The starting design was a 67-residue minibinder that laid its β-sheet against two helices and the adjoining loops of 2-aminomuconate deaminase. All structures and binding effects described here were computed, and none was measured.

Target: MDTSDALPAGGHYNKWRVVGDLMFFAGQVPRDDDRKILGETLEEQTVATIRNVQKVLQSAGCDLKDLVQIRAYLADPSDFSRFNSVYAEVMGEIRPPRTMISCQLNGVLVEIDGVAAKPSV

Starting binder: RRRYEAEVEDGDRAVVYAGPDEVSVIFRDADGNTAIEQQDRADLPTEDDVLAYLRANRERLIAEARQ

In silico complex, binder last:
């Protein structure tokens, strides 16, 4: 179920949903609660986006280490190498299966969605 | 600098992305556990401010990095 955070999503959707032991989260972007873009560079926006992924995971009792799949969306395919570098720097030993594509995004350079497995007690 | 590395204390390190509006920190303890923190740039305008913040919050960051 959605969190008690009370902040509205950017449209008609849940920020995350659980089915069995799997937690699915909606695409996270490098924006704050007021929809202001966080960061100017691809690297800065990637760190901000991964932090937002962490926040949505934590709202469901998960964390980055619980990720079982992620999908990354880049506005500019030439950013692929830079994204890989900063992503590895942030994620460290956390290496979920990942699909990455380029596509038009709404004013941001990067977006990430995915699935986590709820941790056992 | 927009990106720099900082030594916080013995074995604990951080990578800092200091943007115009926000400072993002990737804190890594000596065992490799990671915490990500983001603060308003106005609260941490200089590299020295960031380092002092990291040292003052080290125990919390370690706890976050571990679970």
């Amino acid at each position: 179920m959605d969190t008690s955070d009370a902040l509205p999503a950017g449209g008609h959707y849940n920020k995350w949903r659980v089915v069995g032991d799997l937690m699915f989260f909606a695409g996270q972007v490098p924006r704050d609660d007021d929809r202001k873009i966080l960061g100017e560079t691809l690297e800065e926006q990637t760190v901000a986006t991964i932090r937002n992924v962490q926040k949505v995971l934590q709202s469901a009792g998960c964390d980055l280490k619980d990720l079982v799949q992620i999908r990354a969306y880049l506005a500019d395919p030439s950013d692929f190498s830079r994204f890989n570098s900063v992503y590895a720097e942030v994620m460290g030993e956390i290496r979920p299966p990942r699909t990455m594509i380029s596509c038009q995004l709404n004013g941001v350079l990067v977006e990430i969605d995915g699935v986590a497995a709820k941790p056992s007690v | 600098r927009r990106r720099y590395e900082a030594e916080v204390e013995d074995g604990d390190r951080a990578v800092v992305y200091a943007g115009p509006d926000e400072v993002s920190v990737i804190f890594r303890d000596a065992d490799g556990n990671t915490a990500i923190e983001q603060q308003d740039r106005a609260d941490l305008p200089t590299e020295d401010d960031v380092l002092a913040y990291l040292r003052a919050n080290r125990e919390r960051l370690i706890a976050e990095a571990r679970q």

The binder's Y17, S24, I26 and I36 covered a patch around the target's V47, V86 and V90. Nearby, binder R2 formed salt bridges with target E40 and E44, binder R3 with target E89, and binder D21 with target K36. Each design mutated the best binder so far, the incumbent, and was compared with it.

## Design 1: R2→Y + A18→Y

R2 had paired with the target's E40 and E44, while A18 grazed E44. Predicted binding was greatly reduced, and no reliable pose emerged. Lost charge pairing or added bulk could be responsible.

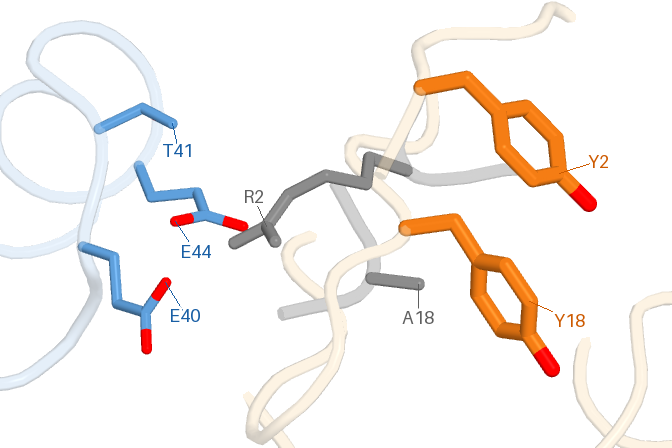
R2→Y + A18→Y near target E40, T41 and E44, with old side chains gray, new ones orange and target residues blue. Only one of the repeated predictions is pictured each time, with dashes for its possible hydrogen bonds; the discussion ignores those that don't recur across predictions.

## Design 2: E22→D + I26→M

E22 had touched target L38 and hydrogen-bonded to G39's backbone, close to the like-charged E44. I26 lay against target E89 and V90. The pair was predicted to be harmful. Aspartate kept the loop contacts and methionine additionally reached target V47, so the contacts did not explain the loss.

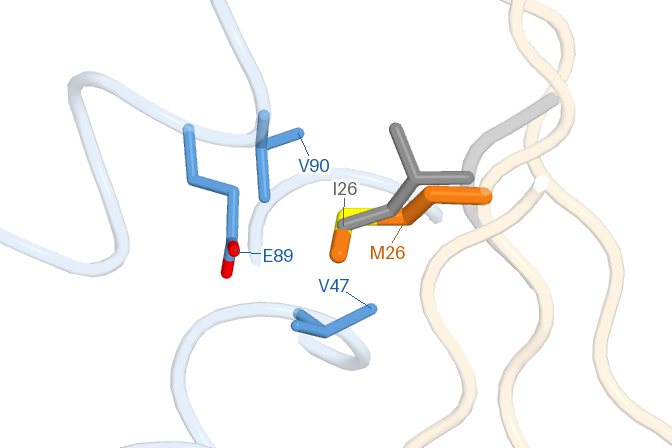
I26→M beside target V47, E89 and V90.

## Design 3: I26→L

This time only I26, resting on target E89 and V90, changed. Predicted binding was essentially unchanged, and the starting design stayed. Leucine kept both contacts, although binder R28 lost its hydrogen bond to target E89's backbone. Either branched hydrophobe apparently fitted.

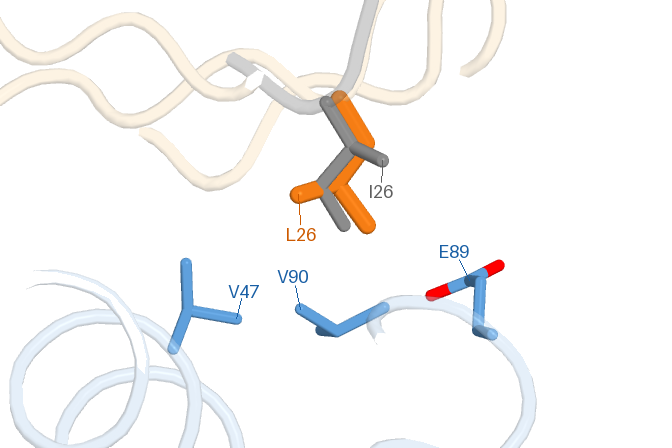
I26→L beside target V47, E89 and V90.

## Design 4: R2→E + Q38→M

R2 had bridged target E40 and E44, and Q38 had brushed target L38 and A48. Predicted binding fell, with no dependable pose. Glutamate facing two carboxylates plausibly caused repulsion, though neither mutation was isolated here.

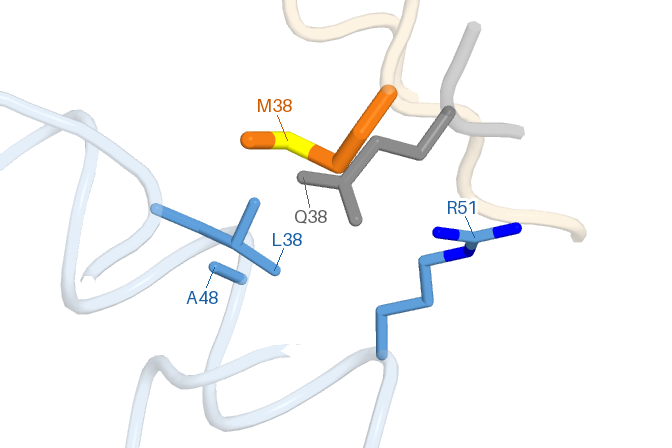
Q38→M near target L38, A48 and R51.

## Design 5: R2→S + G19→F

Both loop residues had met target E44, R2 through a salt bridge and G19 only faintly. The combination was predicted to be harmful and could not be placed confidently. Serine cannot replace the charge, and phenylalanine may have strained a turn suited to glycine.

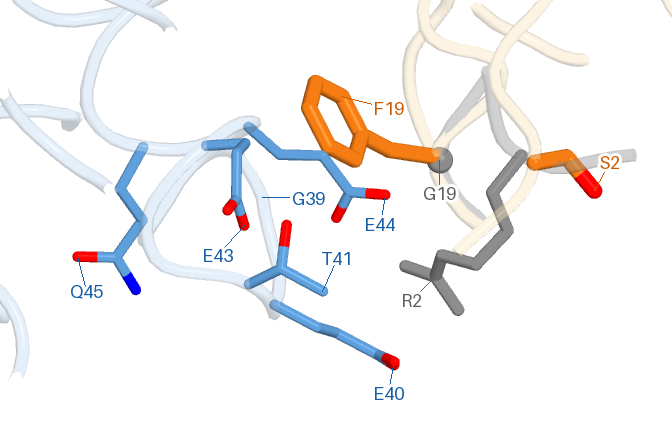
R2→S + G19→F laid onto the earlier pose, near target E40, E43 and E44.

## Design 6: V15→I + P20→R

V15, on the second strand, had rested on target E89, and the loop's P20 on target E40. Predicted binding improved, making this the incumbent. Isoleucine kept its contact, while arginine added a salt bridge to E40. Binder R2 and Q38 also gained packing on target T41 and R51, respectively. Extra positive charge likely suited this acidic edge, but the credit belonged to the pair.

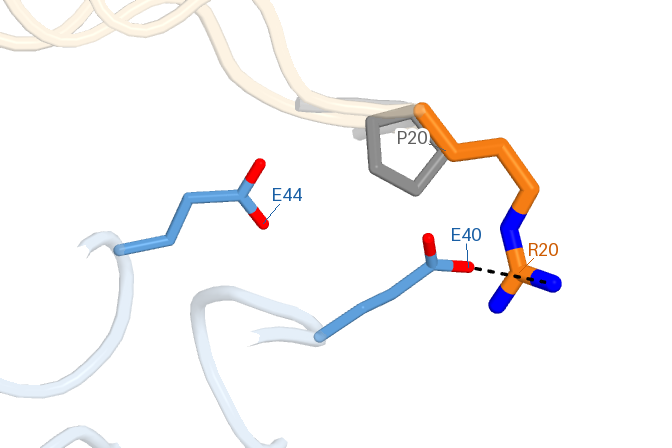
P20→R beside target E40 and E44.

## Design 7: R20→Y + R28→I

R20 had paired with target E40, and R28 had hydrogen-bonded to target E89's backbone. Replacing both was predicted to be very harmful, leaving no credible pose. Tyrosine cannot form that salt bridge, nor isoleucine's side chain that hydrogen bond, so either loss may have mattered.

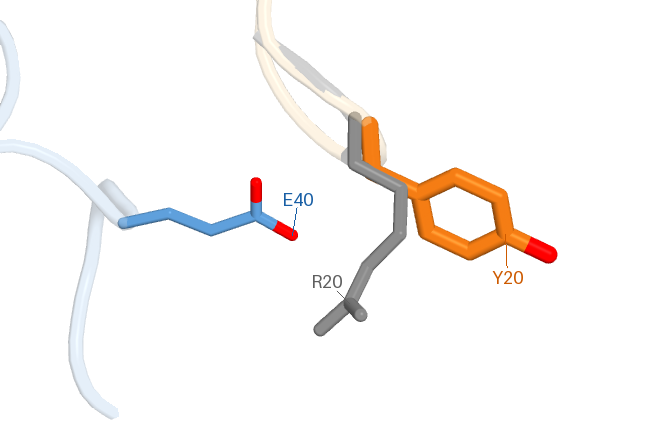
R20→Y beside target E40.

## Design 8: A18→V + E22→V

A18 had skimmed target E44. In the incumbent, E22 held the target's loop through K36, L38 and G39. Predicted binding was reduced. Both valines made only faint contact, and the likelier cost was losing E22's salt bridge and hydrogen bond.

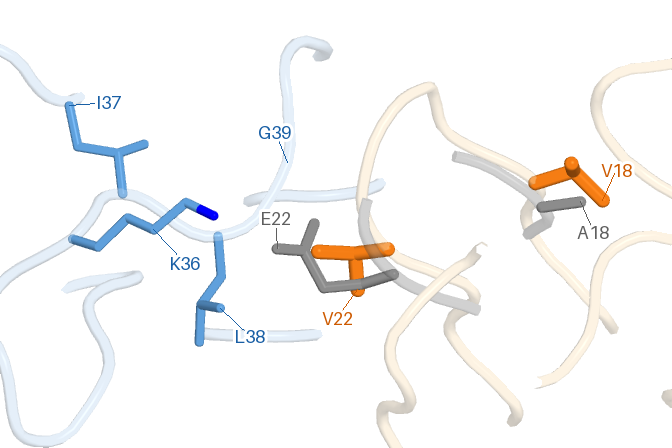
A18→V + E22→V near the target loop from K36 to G39.

## Design 9: Y17→N + I36→N

Y17 had covered target E43, V47 and V86 and hydrogen-bonded to E89. I36 lay on target R51 and V90, with a backbone hydrogen bond to R51. Predicted binding dropped sharply, and the pose became uncertain. Two small polar residues probably left the hydrophobic patch poorly covered.

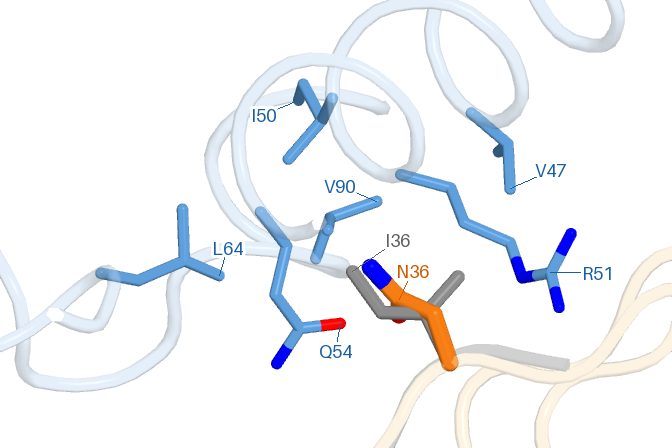
I36→N laid onto the earlier pose, near target V47, I50, R51 and V90.

## Design 10: E22→D + S24→I

E22 had engaged target K36, L38 and G39, while neighboring S24 sat on target V47. Together these mutations were predicted to be very harmful. Aspartate only grazed the loop. Isoleucine reached target A48 too, but binder I26 came off target E89, suggesting that added bulk shifted the sheet.

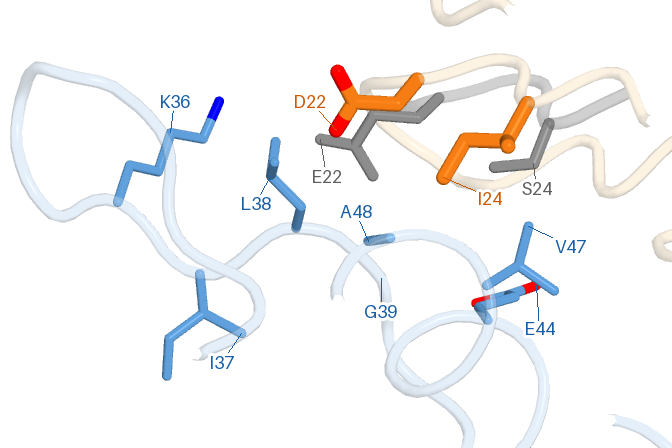
E22→D + S24→I near target K36, L38, G39, V47 and A48.

## Design 11: R2→V + R20→Q

Both arginines had paired with target E40, and R2 also with E44. Predicted binding was greatly reduced. Valine found no lasting contact and glutamine hardly reached E40. A new hydrogen bond from binder G19's backbone to target E44 apparently could not replace the salt bridges.

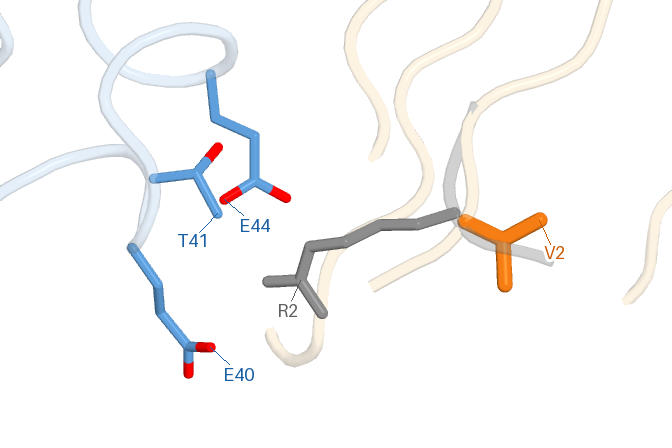
R2→V near target E40, T41 and E44.

## Design 12: Y17→T + A18→G

Y17 had spanned target E43, V47, V86 and E89, whereas A18 hardly met E44. The pair was predicted to be severely harmful, with no trustworthy pose. Losing the ring probably removed central packing, and glycine may have loosened the strand.

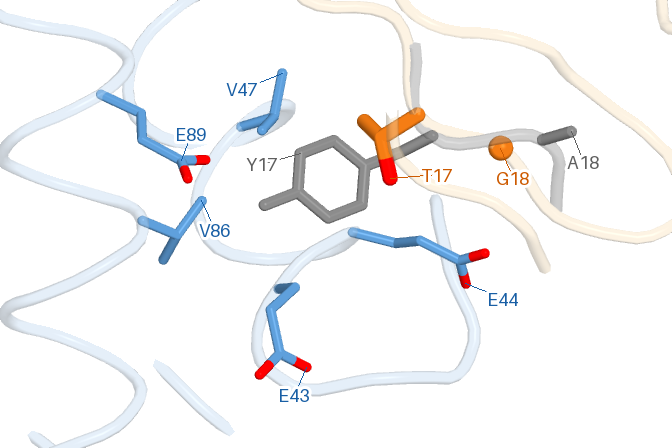
Y17→T + A18→G near target E43, E44, V47, V86 and E89.

## Design 13: R3→E + E37→Y

R3 had formed a salt bridge with target E89, and E37 had brushed target R51. Predicted binding fell steeply. Neither replacement held a contact, and binder Y17 lost its hydrogen bond to E89, although binder R28 now paired with that glutamate. Charge reversal beside E89 was the likelier cause.

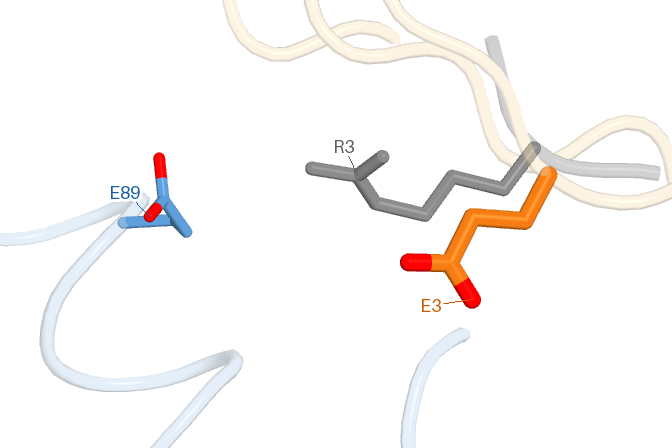
R3→E beside target E89.

## Design 14: Q38→H

Q38, on the fourth strand, had rested against target A48 and R51. Histidine was predicted to be harmful. It touched the same residues, so the contacts offered no explanation, though a rigid polar ring may fit less comfortably.

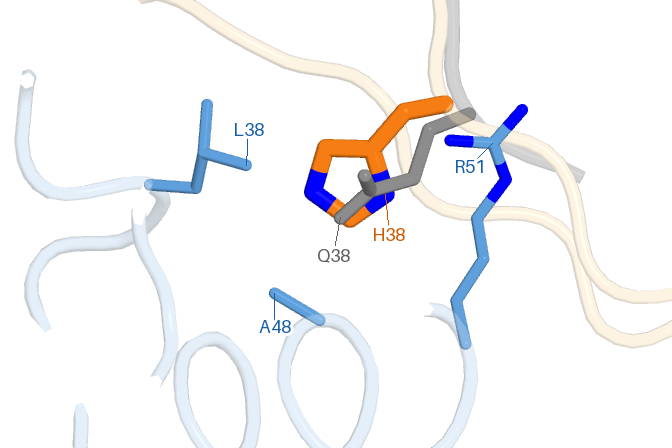
Q38→H beside target L38, A48 and R51.

## Design 15: R2→Y + I36→Y

R2 had engaged target E40, T41 and E44, and I36 target R51 and V90. Predicted binding was greatly reduced, and no pose was convincing. The salt bridges were forfeited again, and tyrosine at binder position 36 may have been too large.

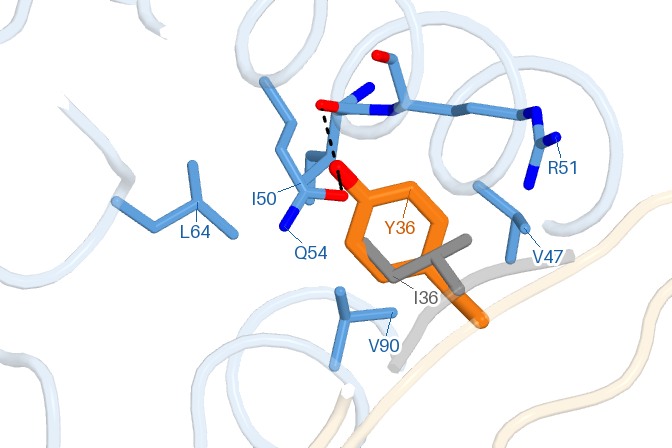
I36→Y near target V47, I50, R51 and V90.

## Design 16: Q38→M

Q38, lying on target A48 and R51, was again the only residue mutated. Methionine was predicted to be helpful and entered the incumbent. It kept both contacts and added target L38. A flexible, nonpolar chain likely suited these neighbors, including R51's aliphatic stem. In hindsight, this pointed to R2→E as the problem in design 4, although the background differed.

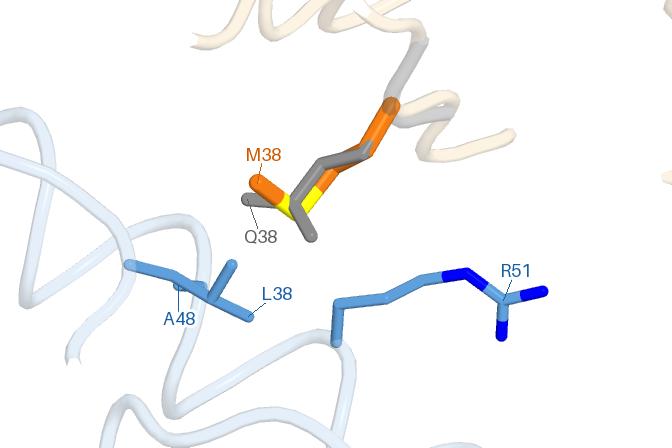
Q38→M beside target L38, A48 and R51.

## Design 17: T34→R + Q67→Y

T34 had only grazed target V90, and the C-terminal Q67 target Q58, D63 and K65. Predicted binding improved, and both mutations were kept. Arginine touched target G92 and took over the hydrogen bond to E89's backbone from binder R28. Tyrosine settled on target L64, V90 and I94 and hydrogen-bonded to V90's backbone. Together they probably extended the interface, in unknown shares.

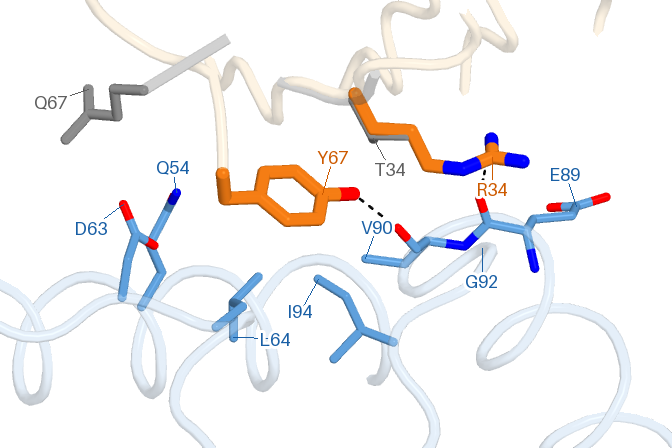
T34→R + Q67→Y near target L64, E89, V90, G92 and I94, with the old binder laid onto the new pose.

## Design 18: S24→A

S24, on the third strand, had sat against target V47. Alanine was predicted to be very harmful and gave no reliable pose. That single contact did not explain so large an effect. With isoleucine also faring badly in a pair, both small size and the hydroxyl may matter.

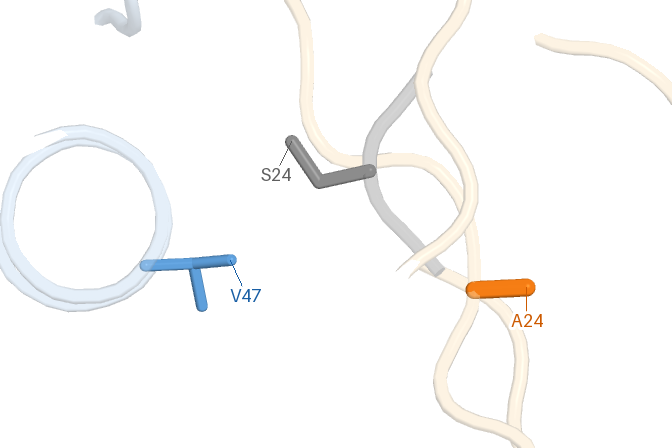
S24→A laid onto the earlier pose, beside target V47.

## What the target wants

The best binder was design 17, carrying V15→I + P20→R + T34→R + Q38→M + Q67→Y. Its predicted binding was greatly improved over the start, with a confidently modelled interface.

Final binder: RRRYEAEVEDGDRAIVYAGRDEVSVIFRDADGNRAIEMQDRADLPTEDDVLAYLRANRERLIAEARY

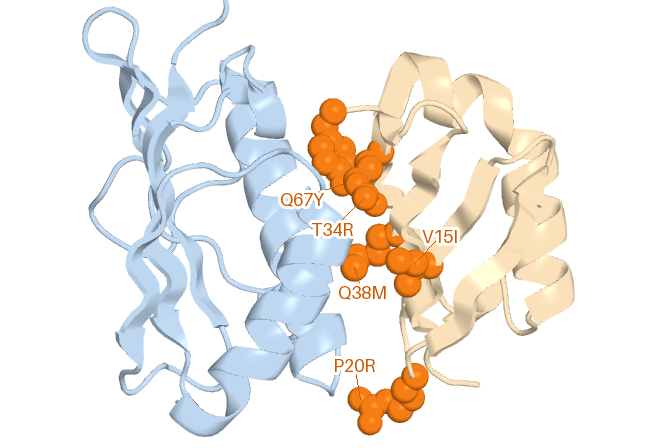
The final complex, with the target pale blue, the binder pale orange and mutated side chains as orange spheres.

The predictions favored arginines at binder positions 2 and 20 for the target's E40/E44 edge and at position 3 for E89, plus glutamate at 22 for the target's K36–G39 loop. Over the target's helices, they favored binder Y17, serine at 24, isoleucine or leucine at 26, isoleucine at 36 and methionine at 38. Binder R34 and Y67 together extended coverage toward target G92, L64 and I94.

The predictions argued against neutralizing or reversing the arginines at 2, 3 and 20, shortening E22, shrinking Y17, replacing S24, putting asparagine or tyrosine at 36, or putting histidine at 38. Only the preferences at binder positions 24, 26 and 38 had support from single mutations, and the rest were inferred from pairs.